Target, a dehydrogenase from Ferroplasmaceae (possibly a single domain of it): MSEILEIAKMDPEKRKDEMLKLLGEILKQDDNTKVSTMKNLIMEMSKADDKTYIGLCTTNMTIASSLPDNQLSAFVSLRMRANSELPDDIKSRDMKMIQETLNELPADVKQRMMKFMGN

Starting design, an 80-residue minibinder: MSSFKKNSKEIKKRIARYIKEMKEKEEYLKLLDKKRRENYYRLVKMFENGEDFTEKEYNLLTGLVLQLFIEEVEAKRKAA

Predicted complex (target, then binder):
């Protein structure tokens, strides 16, 4: 089982801690490598069931929602660029999982994320 | 985060580690907006006083950890 799938199945607080570490490592990479790494992570997440996928998305959006506007905007841009470069079936499922996650988020977190996602 | 347990042993260990990591990056605090710098000092003081963190305060802490890390990375990239 890949590292991202293992993280996604952890309890929410441990998952958050592990994602902070992983995001830290990703952010050290140059822009092209960041996108490639993010694409590979989404490809691995496509192997998970919907509950696991949504759980990880919830964690990541909660973390991102605490960032200042410029950093949240950059994070969303990176995530959407990675999505746009995925094979069509994986891209479509990723968009579905993102939407389902948004529907389950606390209102303040959802509103913050929606501001930067072009909706 | 329905599973958040106020002041559990694991949460206290994570808070301590996050505080240590942020202190290692104090030179980048000047890059944060005033409100976030004030939150940094307040959370550090709470930790040093042994005060319990609410879930909101824990979320502020994790957000500051990531923000300081991003500022450090960007500053080093700009300097290179």
């Amino acid at each position: 089982m890949s590292e991202i799938l293992e993280i996604a199945k952890m309890d929410p607080e441990k998952r958050k801690d592990e994602m902070l570490k992983l995001l830290g490592e990703i952010l050290k990479q140059d822009d092209n490598t960041k996108v490639s790494t993010m694409k590979n992570l989404i490809m691995e997440m496509s192997k998970a069931d919907d509950k696991t996928y949504i759980g990880l998305c919830t964690t990541n959006m909660t973390i991102a929602s605490s960032l200042p506007d410029n950093q949240l905007s950059a994070f969303v841009s990176l995530r959407m660029r990675a999505n746009s470069e995925l094979p069509d079936d994986i891209k479509s499922r990723d968009m579905k999982m993102i939407q389902e996650t948004l529907n389950e988020l606390p209102a303040d977190v959802k509103q913050r994320m929606m501001k930067f996602m072009g909706n | 985060m329905s599973s958040f347990k106020k002041n559990s042993k694991e949460i206290k260990k994570r808070i301590a580690r996050y505080i240590k990591e942020m202190k290692e990056k104090e030179e980048y605090l000047k890059l944060l907006d005033k409100k976030r710098r004030e939150n940094y000092y307040r959370l550090v003081k709470m930790f040093e006083n042994g005060e319990d963190f609410t879930e909101k305060e824990y979320n502020l802490l994790t957000g500051l950890v990531l923000q300081l890390f991003i500022e450090e990375v960007e500053a080093k990239r700009k300097a290179a």

The site was a mostly helical surface of the target, with charged Glu13, Lys16 and Asp17 on one side, nonpolar Leu20, Leu27 and Leu67 in the middle, and Pro68 and Gln71 beyond. The binder's first helix faced Glu13 and Asp17, its second reached the Pro68 loop, and its third lay across the leucines. All structures and binding effects described here were computed, not measured. Each variant was built from, and compared with, the best design so far, termed the incumbent.

Variant 1 combined L66R and V73T in the third helix, where Leu66 had packed against target Leu67 and Val73 against target Lys28. The calculation strongly disfavored it and gave no reliable binding geometry. Placing a charge among the target's leucines was a plausible cause, although V73T was not tested separately.

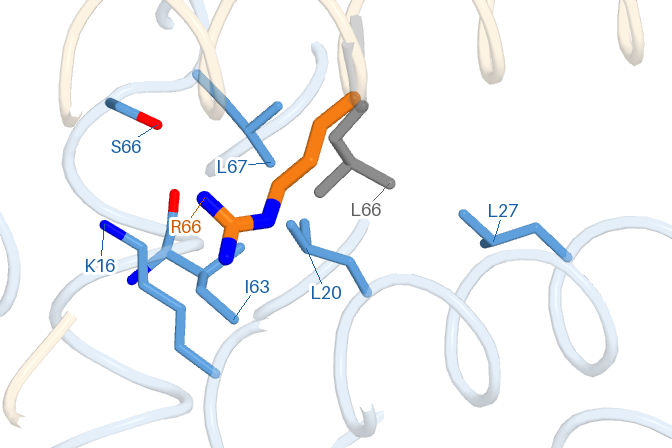
L66R overlaid on the earlier pose near target Leu20, Leu27 and Leu67, with the old side chain gray, the new one orange and target residues blue. In every panel, a dashed line is a polar contact in that particular model; the text counts only contacts that most of the models share.

Variant 2 carried M1N, L66F and Q67M. Met1 had made no lasting contact, while Leu66 and Gln67 had rested on target Leu67 and Pro68. It ranked lower. The binder moved, with Phe66 meeting target Met80, Asn83, Met95 and Ile98, and Met67 meeting target Met114 and Met117. The more hydrophobic face may have suited this competing patch.

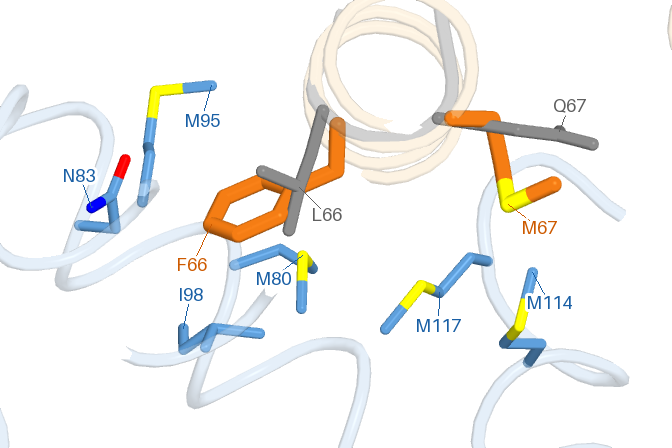
L66F and Q67M near target Met80, Met95, Met114 and Met117, with the old binder overlaid on the new pose.

Variant 3 introduced S3E, R14K and E71K. Ser3 had grazed target Pro12 and Glu13, Arg14 had formed a salt bridge with target Asp17, and Glu71 had hydrogen-bonded to target Gln71. It was expected to be a much weaker binder, and its placement was uncertain. Lysine keeps arginine's charge but offers fewer hydrogen bonds, which may have mattered, as may the charge reversal at 71.

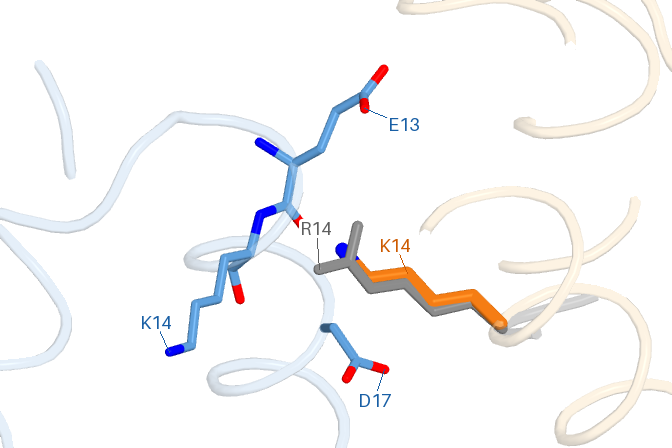
R14K overlaid on the earlier pose beside target Glu13, Lys14 and Asp17.

In variant 4, R14K, L66M and E74I replaced the salt bridge partner of target Asp17, the leucine against target Leu67, and a glutamate without stable contacts. It ranked far lower. Met66 reached target Leu20, Leu23, Leu27 and Leu67, but Lys14 merely lay against Asp17. Loss of the salt bridge may have outweighed the broader packing.

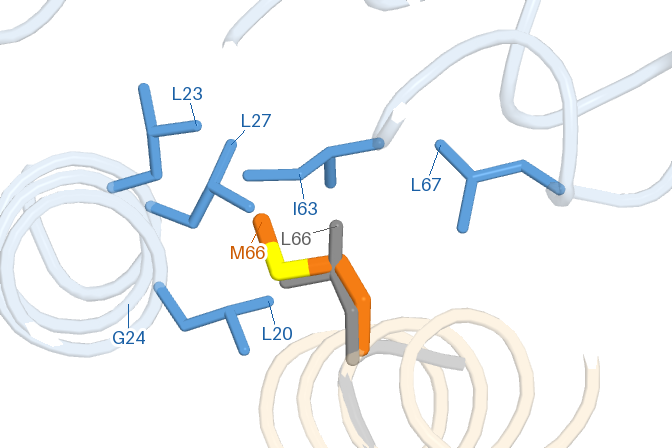
L66M among target Leu20, Leu23, Leu27 and Leu67.

Variant 5 comprised R36K, Q67E and V73W. In the second helix, Arg36 had hydrogen-bonded to the backbone of target Ser66; it and Gln67 had touched target Pro68, and Val73 had touched target Lys28. The set was predicted to be very harmful. With no dependable model of the complex, the shorter side chain at 36, the charge at 67 and the bulk at 73 all remained possible causes.

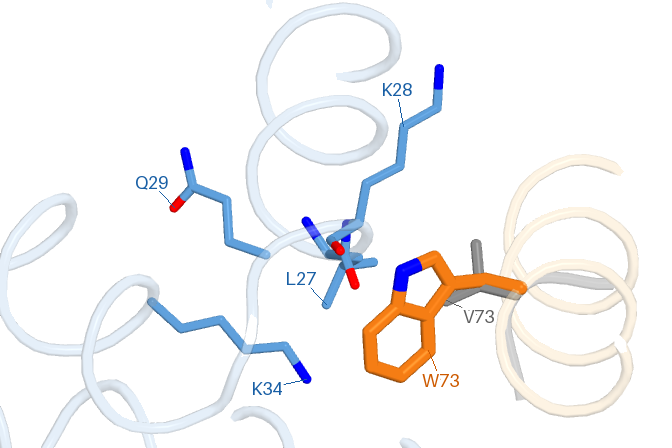
V73W overlaid on the earlier pose near target Leu27, Lys28 and Lys34.

Variant 6 made R17M, L66E and Q67N, altering a salt bridge to target Asp17 and the contacts with target Leu67 and Pro68. The calculation disfavored it heavily and left the binder's position unresolved. Removing an ion pair and putting a carboxylate among leucines could each have been costly.

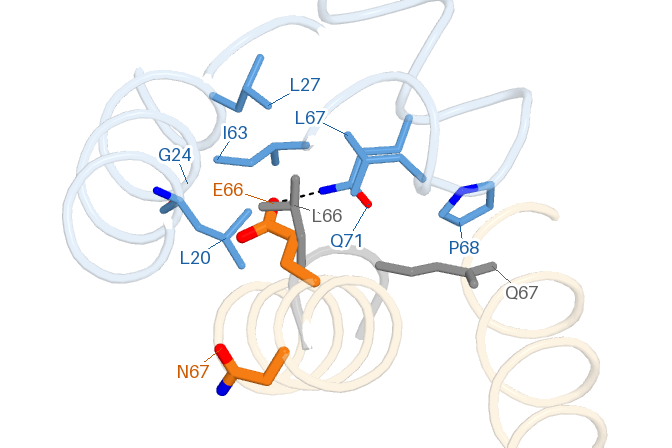
L66E and Q67N near target Leu20, Leu67, Pro68 and Gln71.

Variant 7 paired Y18Q with R36I. Tyr18 had hydrogen-bonded to target Asp17 and covered target Leu20, while Arg36 had held the target's Ser66 backbone. Predicted binding was far weaker, with no well-defined arrangement. Glutamine lacks a ring to cover Leu20, and isoleucine has no side-chain hydrogen bond donor, so two anchors were probably weakened together.

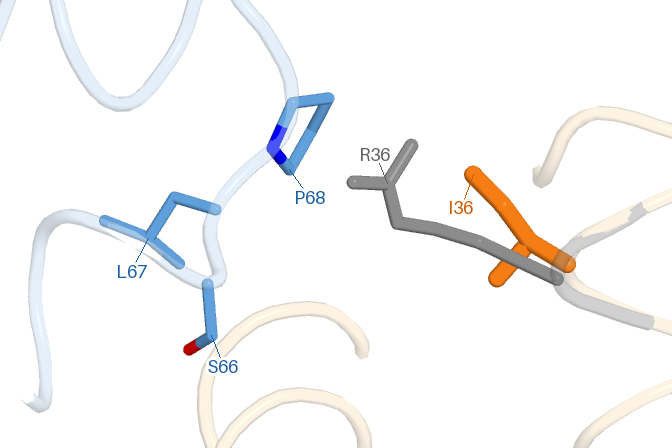
R36I overlaid on the earlier pose beside target Ser66, Leu67 and Pro68.

Variant 8 used R14H, R17W and R36F to replace both arginines paired with target Asp17 and the one at target Ser66. It ranked far below the incumbent and could not be placed reliably. These largely uncharged rings were presumably poor partners for a carboxylate and a backbone carbonyl.

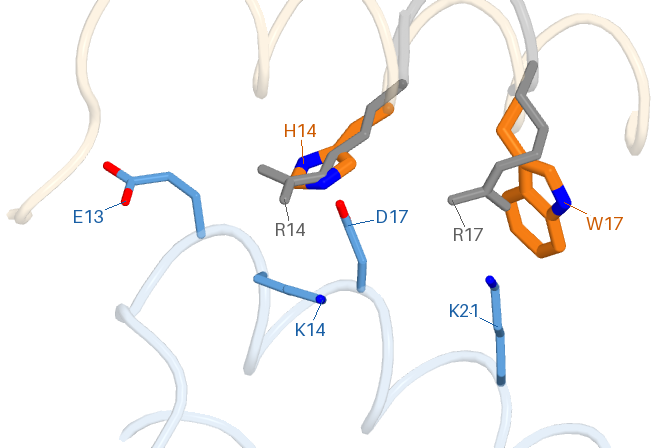
R14H and R17W near target Glu13, Asp17 and Lys21.

Variant 9 combined T62I and I70S in the third helix. Thr62 had hydrogen-bonded to target Lys16 and touched target Leu20; Ile70 had packed against target Leu27, Leu67 and Gln71. The calculation strongly favored the pair, and this became the incumbent. Ile62 lost the hydrogen bond but contacted target Ile63 as well as Lys16 and Leu20. Binder Leu66 gained target Leu20 and Leu23, and binder Asn59 formed a backbone hydrogen bond with target Ser66. Since Ser70 only brushed the target, better nonpolar packing around 62 was the likelier explanation.

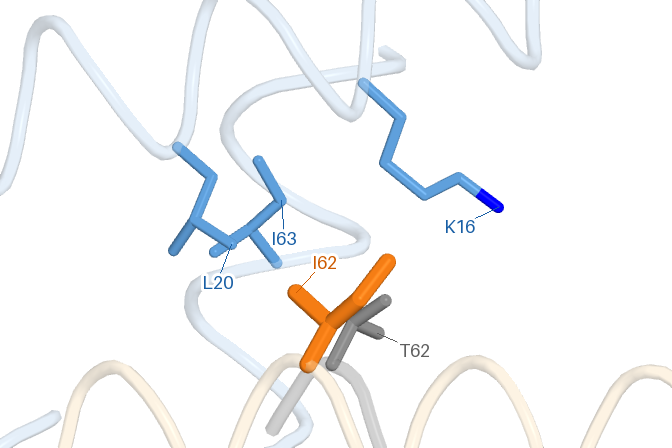
T62I beside target Lys16, Leu20 and Ile63.

Variant 10 carried F4L and L66D. Phe4, in a loop, had lightly touched target Glu13, whereas Leu66 now sat among target Leu20, Leu23, Leu27 and Leu67. A much weaker binder was expected, and no convincing complex emerged. The cost of burying aspartate in that cluster seemed the more probable cause.

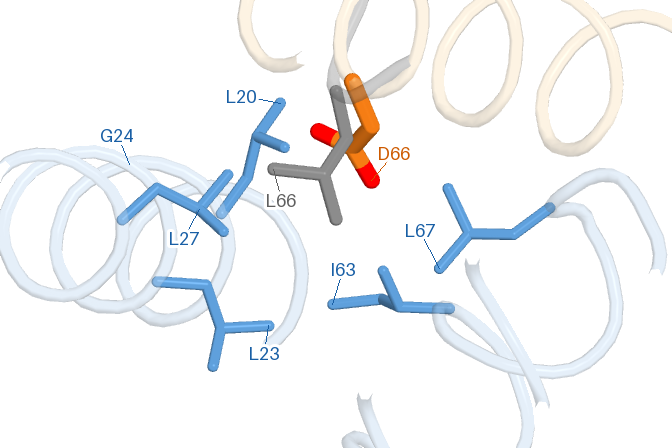
L66D overlaid on the earlier pose among target Leu20, Leu23, Leu27 and Leu67.

Variant 11 introduced L66V, V73E and R77A. Leu66 had filled the same cluster, Val73 had skimmed target Leu27, and Arg77 had hydrogen-bonded to the backbone of target Leu27 and Gln29. It ranked far lower, without a trustworthy binding geometry. Valine may have been too short to span the leucines, though the other mutations could have contributed.

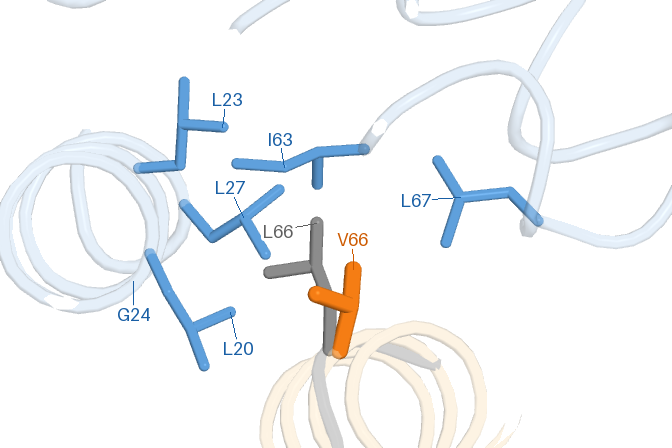
L66V overlaid on the earlier pose among target Leu20, Leu23, Leu27 and Leu67.

Variant 12 comprised I11T, F69K and S70I. Ile11 had lain against target Glu13, Phe69 had covered target Gly24, Leu27 and Lys28, and Ser70 had made only slight contact. The combination was predicted to be helpful and was carried forward. Thr11 hydrogen-bonded to Glu13, which also gained a salt bridge from binder Arg14. The restored Ile70 packed against target Leu27, Leu67 and Gln71, while Lys69 hardly reached the surface. A polar partner for the glutamate and a nonpolar one for the leucines could both have helped.

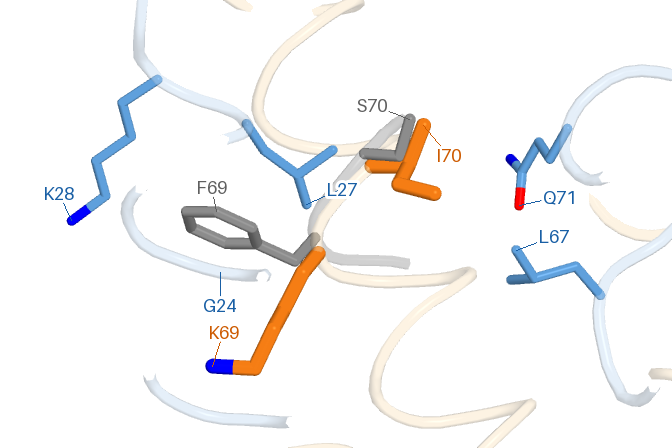
F69K and S70I near target Gly24, Leu27, Leu67 and Gln71.

Variant 13 made K5S and E27K, at positions without persistent target contacts, and Q67N, at the residue against target Pro68. Its rank was essentially unchanged, so the incumbent stayed. Asn67 kept Pro68 and hydrogen-bonded to target Gln71. Binder Glu55 and Tyr58 engaged target Lys16, and Tyr58 bonded to the target's Glu13 backbone. Lost contacts, from binder Arg36 to target Leu67 and binder Asn59 to target Ser66, may have offset these gains.

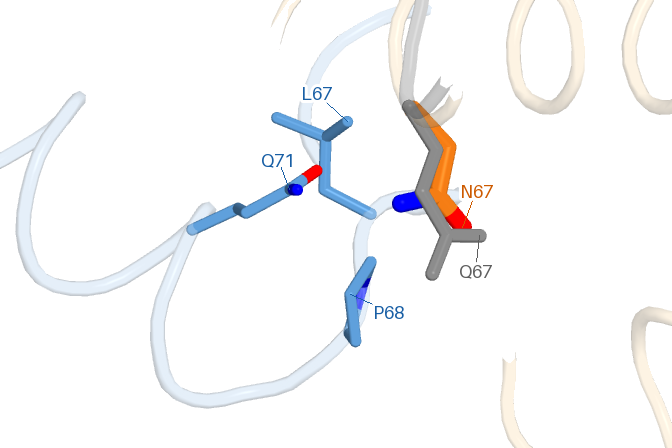
Q67N beside target Leu67, Pro68 and Gln71.

Variant 14 combined T11I, R36L and I62V. Thr11 had hydrogen-bonded to target Glu13, Arg36 to the backbone of target Ser66 and Leu67, and Ile62 had packed against target Lys16, Leu20 and Ile63. The calculation disfavored it by a wide margin. Val62 kept the same neighbors, but Ile11 and Leu36 retained only packing, and binder Ile70 lost target Leu67. The missing hydrogen bonds offered the clearest explanation.

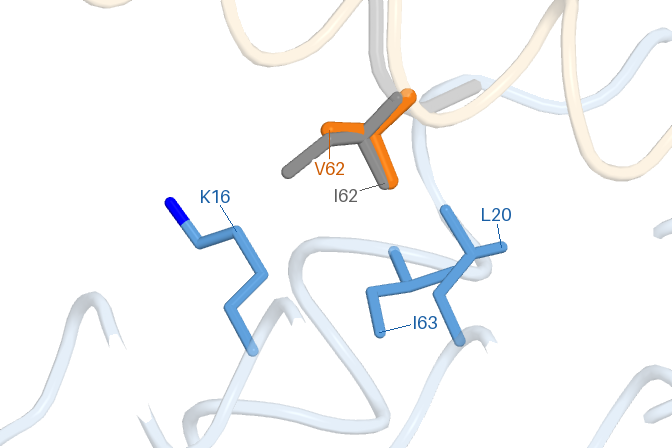
I62V beside target Lys16, Leu20 and Ile63.

In variant 15, R17F, Y58V and R77M replaced a salt bridge partner of target Asp17, a ring against target Glu13, and the arginine at the target's Leu27 and Gln29 backbone. Predicted binding was much weaker. None of the new side chains kept a stable contact, and binder Phe4 and Thr11 lost packing against Glu13, suggesting a looser hold on the acidic patch.

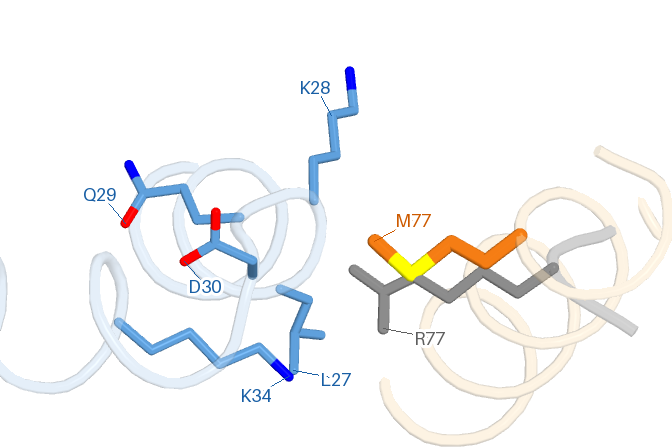
R77M near target Leu27, Gln29 and Lys34.

Variant 16 carried K5S, L61A and Q67N. Neither Lys5 nor Leu61 had held a target contact, and Gln67 had rested on target Pro68. It ranked higher and became the incumbent. Asn67 again bonded to target Gln71, and the other gains and losses matched variant 13. The two differed only in having L61A or E27K, both without stable target contacts, so the interface did not explain their different ranks.

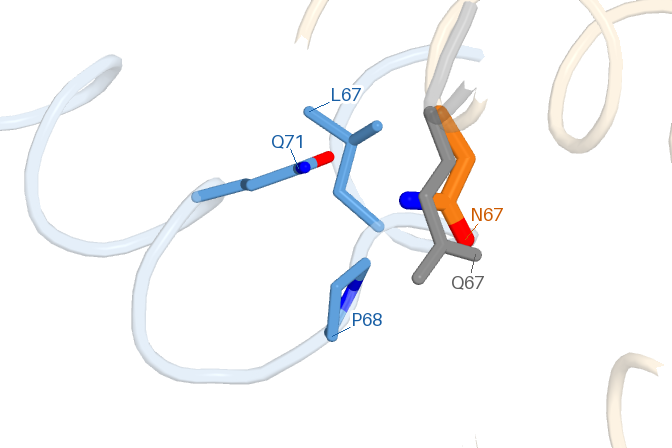
Q67N next to target Leu67, Pro68 and Gln71.

Variant 17 introduced R14K, N59D and N67D. Arg14 had paired with target Glu13, while Asn59 and Asn67 had hydrogen-bonded to target Lys16 and Gln71, respectively. The set was predicted to be highly harmful, and the binder's location was uncertain. Every variant containing R14K had fared badly, though never with that mutation alone; the new carboxylates may also have been costly to shield from water.

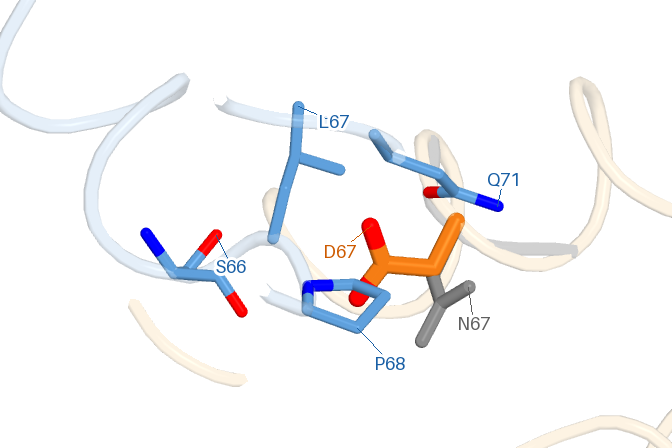
N67D overlaid on the earlier pose near target Ser66, Pro68 and Gln71.

Variant 18 made K30P and E57D, neither at a stable contact, and N67A, at the residue touching target Pro68 and Gln71. The mutations were predicted to be harmless but brought no gain and were not kept. Ala67 still met Pro68 and formed a backbone hydrogen bond with Gln71, suggesting that the asparagine side chain was dispensable.

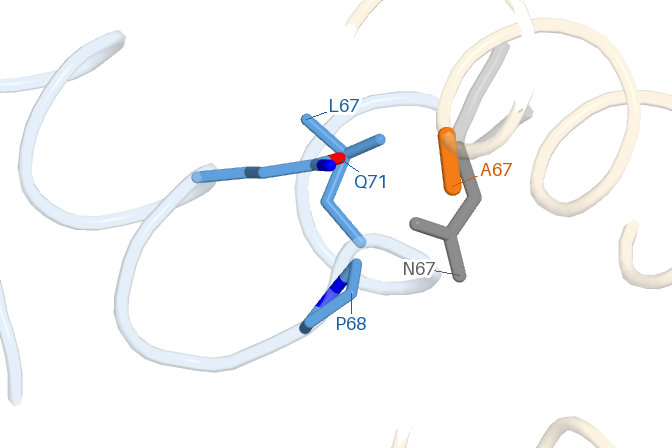
N67A beside target Leu67, Pro68 and Gln71.

Variant 19 paired F4M with R77A. Phe4 had packed against target Glu13, and Arg77 had bonded to the target's Leu27 and Gln29 backbone near Lys34. It ranked about level with the incumbent, which was retained. Neither replacement kept a lasting contact, so these peripheral interactions probably added little; relief of repulsion from Lys34 may also have compensated. This pointed toward the other mutations as the causes in variants 11 and 15.

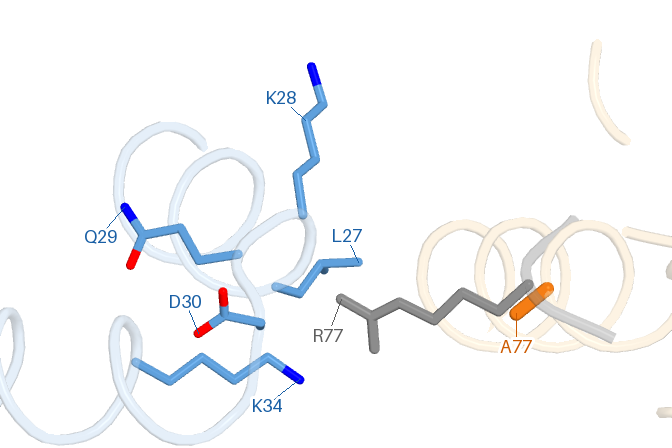
R77A near target Leu27, Gln29 and Lys34.

The best design overall was variant 16, which carried K5S, I11T, L61A, T62I, Q67N and F69K. It ranked far above the starting design, and its interface was modeled with confidence.

Final design: MSSFSKNSKETKKRIARYIKEMKEKEEYLKLLDKKRRENYYRLVKMFENGEDFTEKEYNLAIGLVLNLKIEEVEAKRKAA

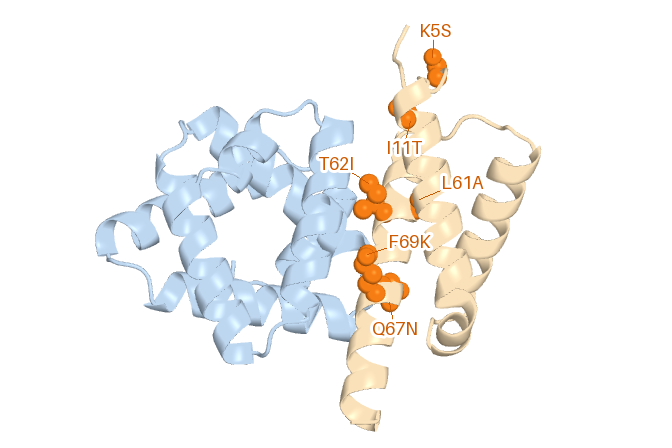
The final complex, with the target pale blue, the binder pale orange and side chains that differ from the start as orange spheres.

The predictions favored a nonpolar core flanked by polar anchors, although mutations were always tested in groups and individual roles were therefore inferred. The core was aliphatic: binder Ile62 against target Lys16, Leu20 and Ile63, Leu66 against target Leu20, Leu23 and Leu67, and Ile70 against target Leu67 and Gln71. At the target's acidic Glu13 and Asp17, the preferred binder residues were arginines at 14 and 17 and hydroxyl-bearing Thr11 and Tyr18. Binder Glu55, Tyr58 and Asn59 surrounded target Lys16, while Arg36 donated hydrogen bonds to the target's Ser66 and Leu67 backbone. Position 67 accepted uncharged asparagine or alanine, and Phe4, Phe69 and Arg77 appeared replaceable.

The calculations argued against replacing Arg14, Arg17 or Arg36, even with lysine at 14 or 36, and against acidic residues at 67. Every variant that changed Leu66 ranked lower, whether the substitute was charged, shorter, more flexible or aromatic, and phenylalanine there together with Met67 accompanied a move to a different surface of the target.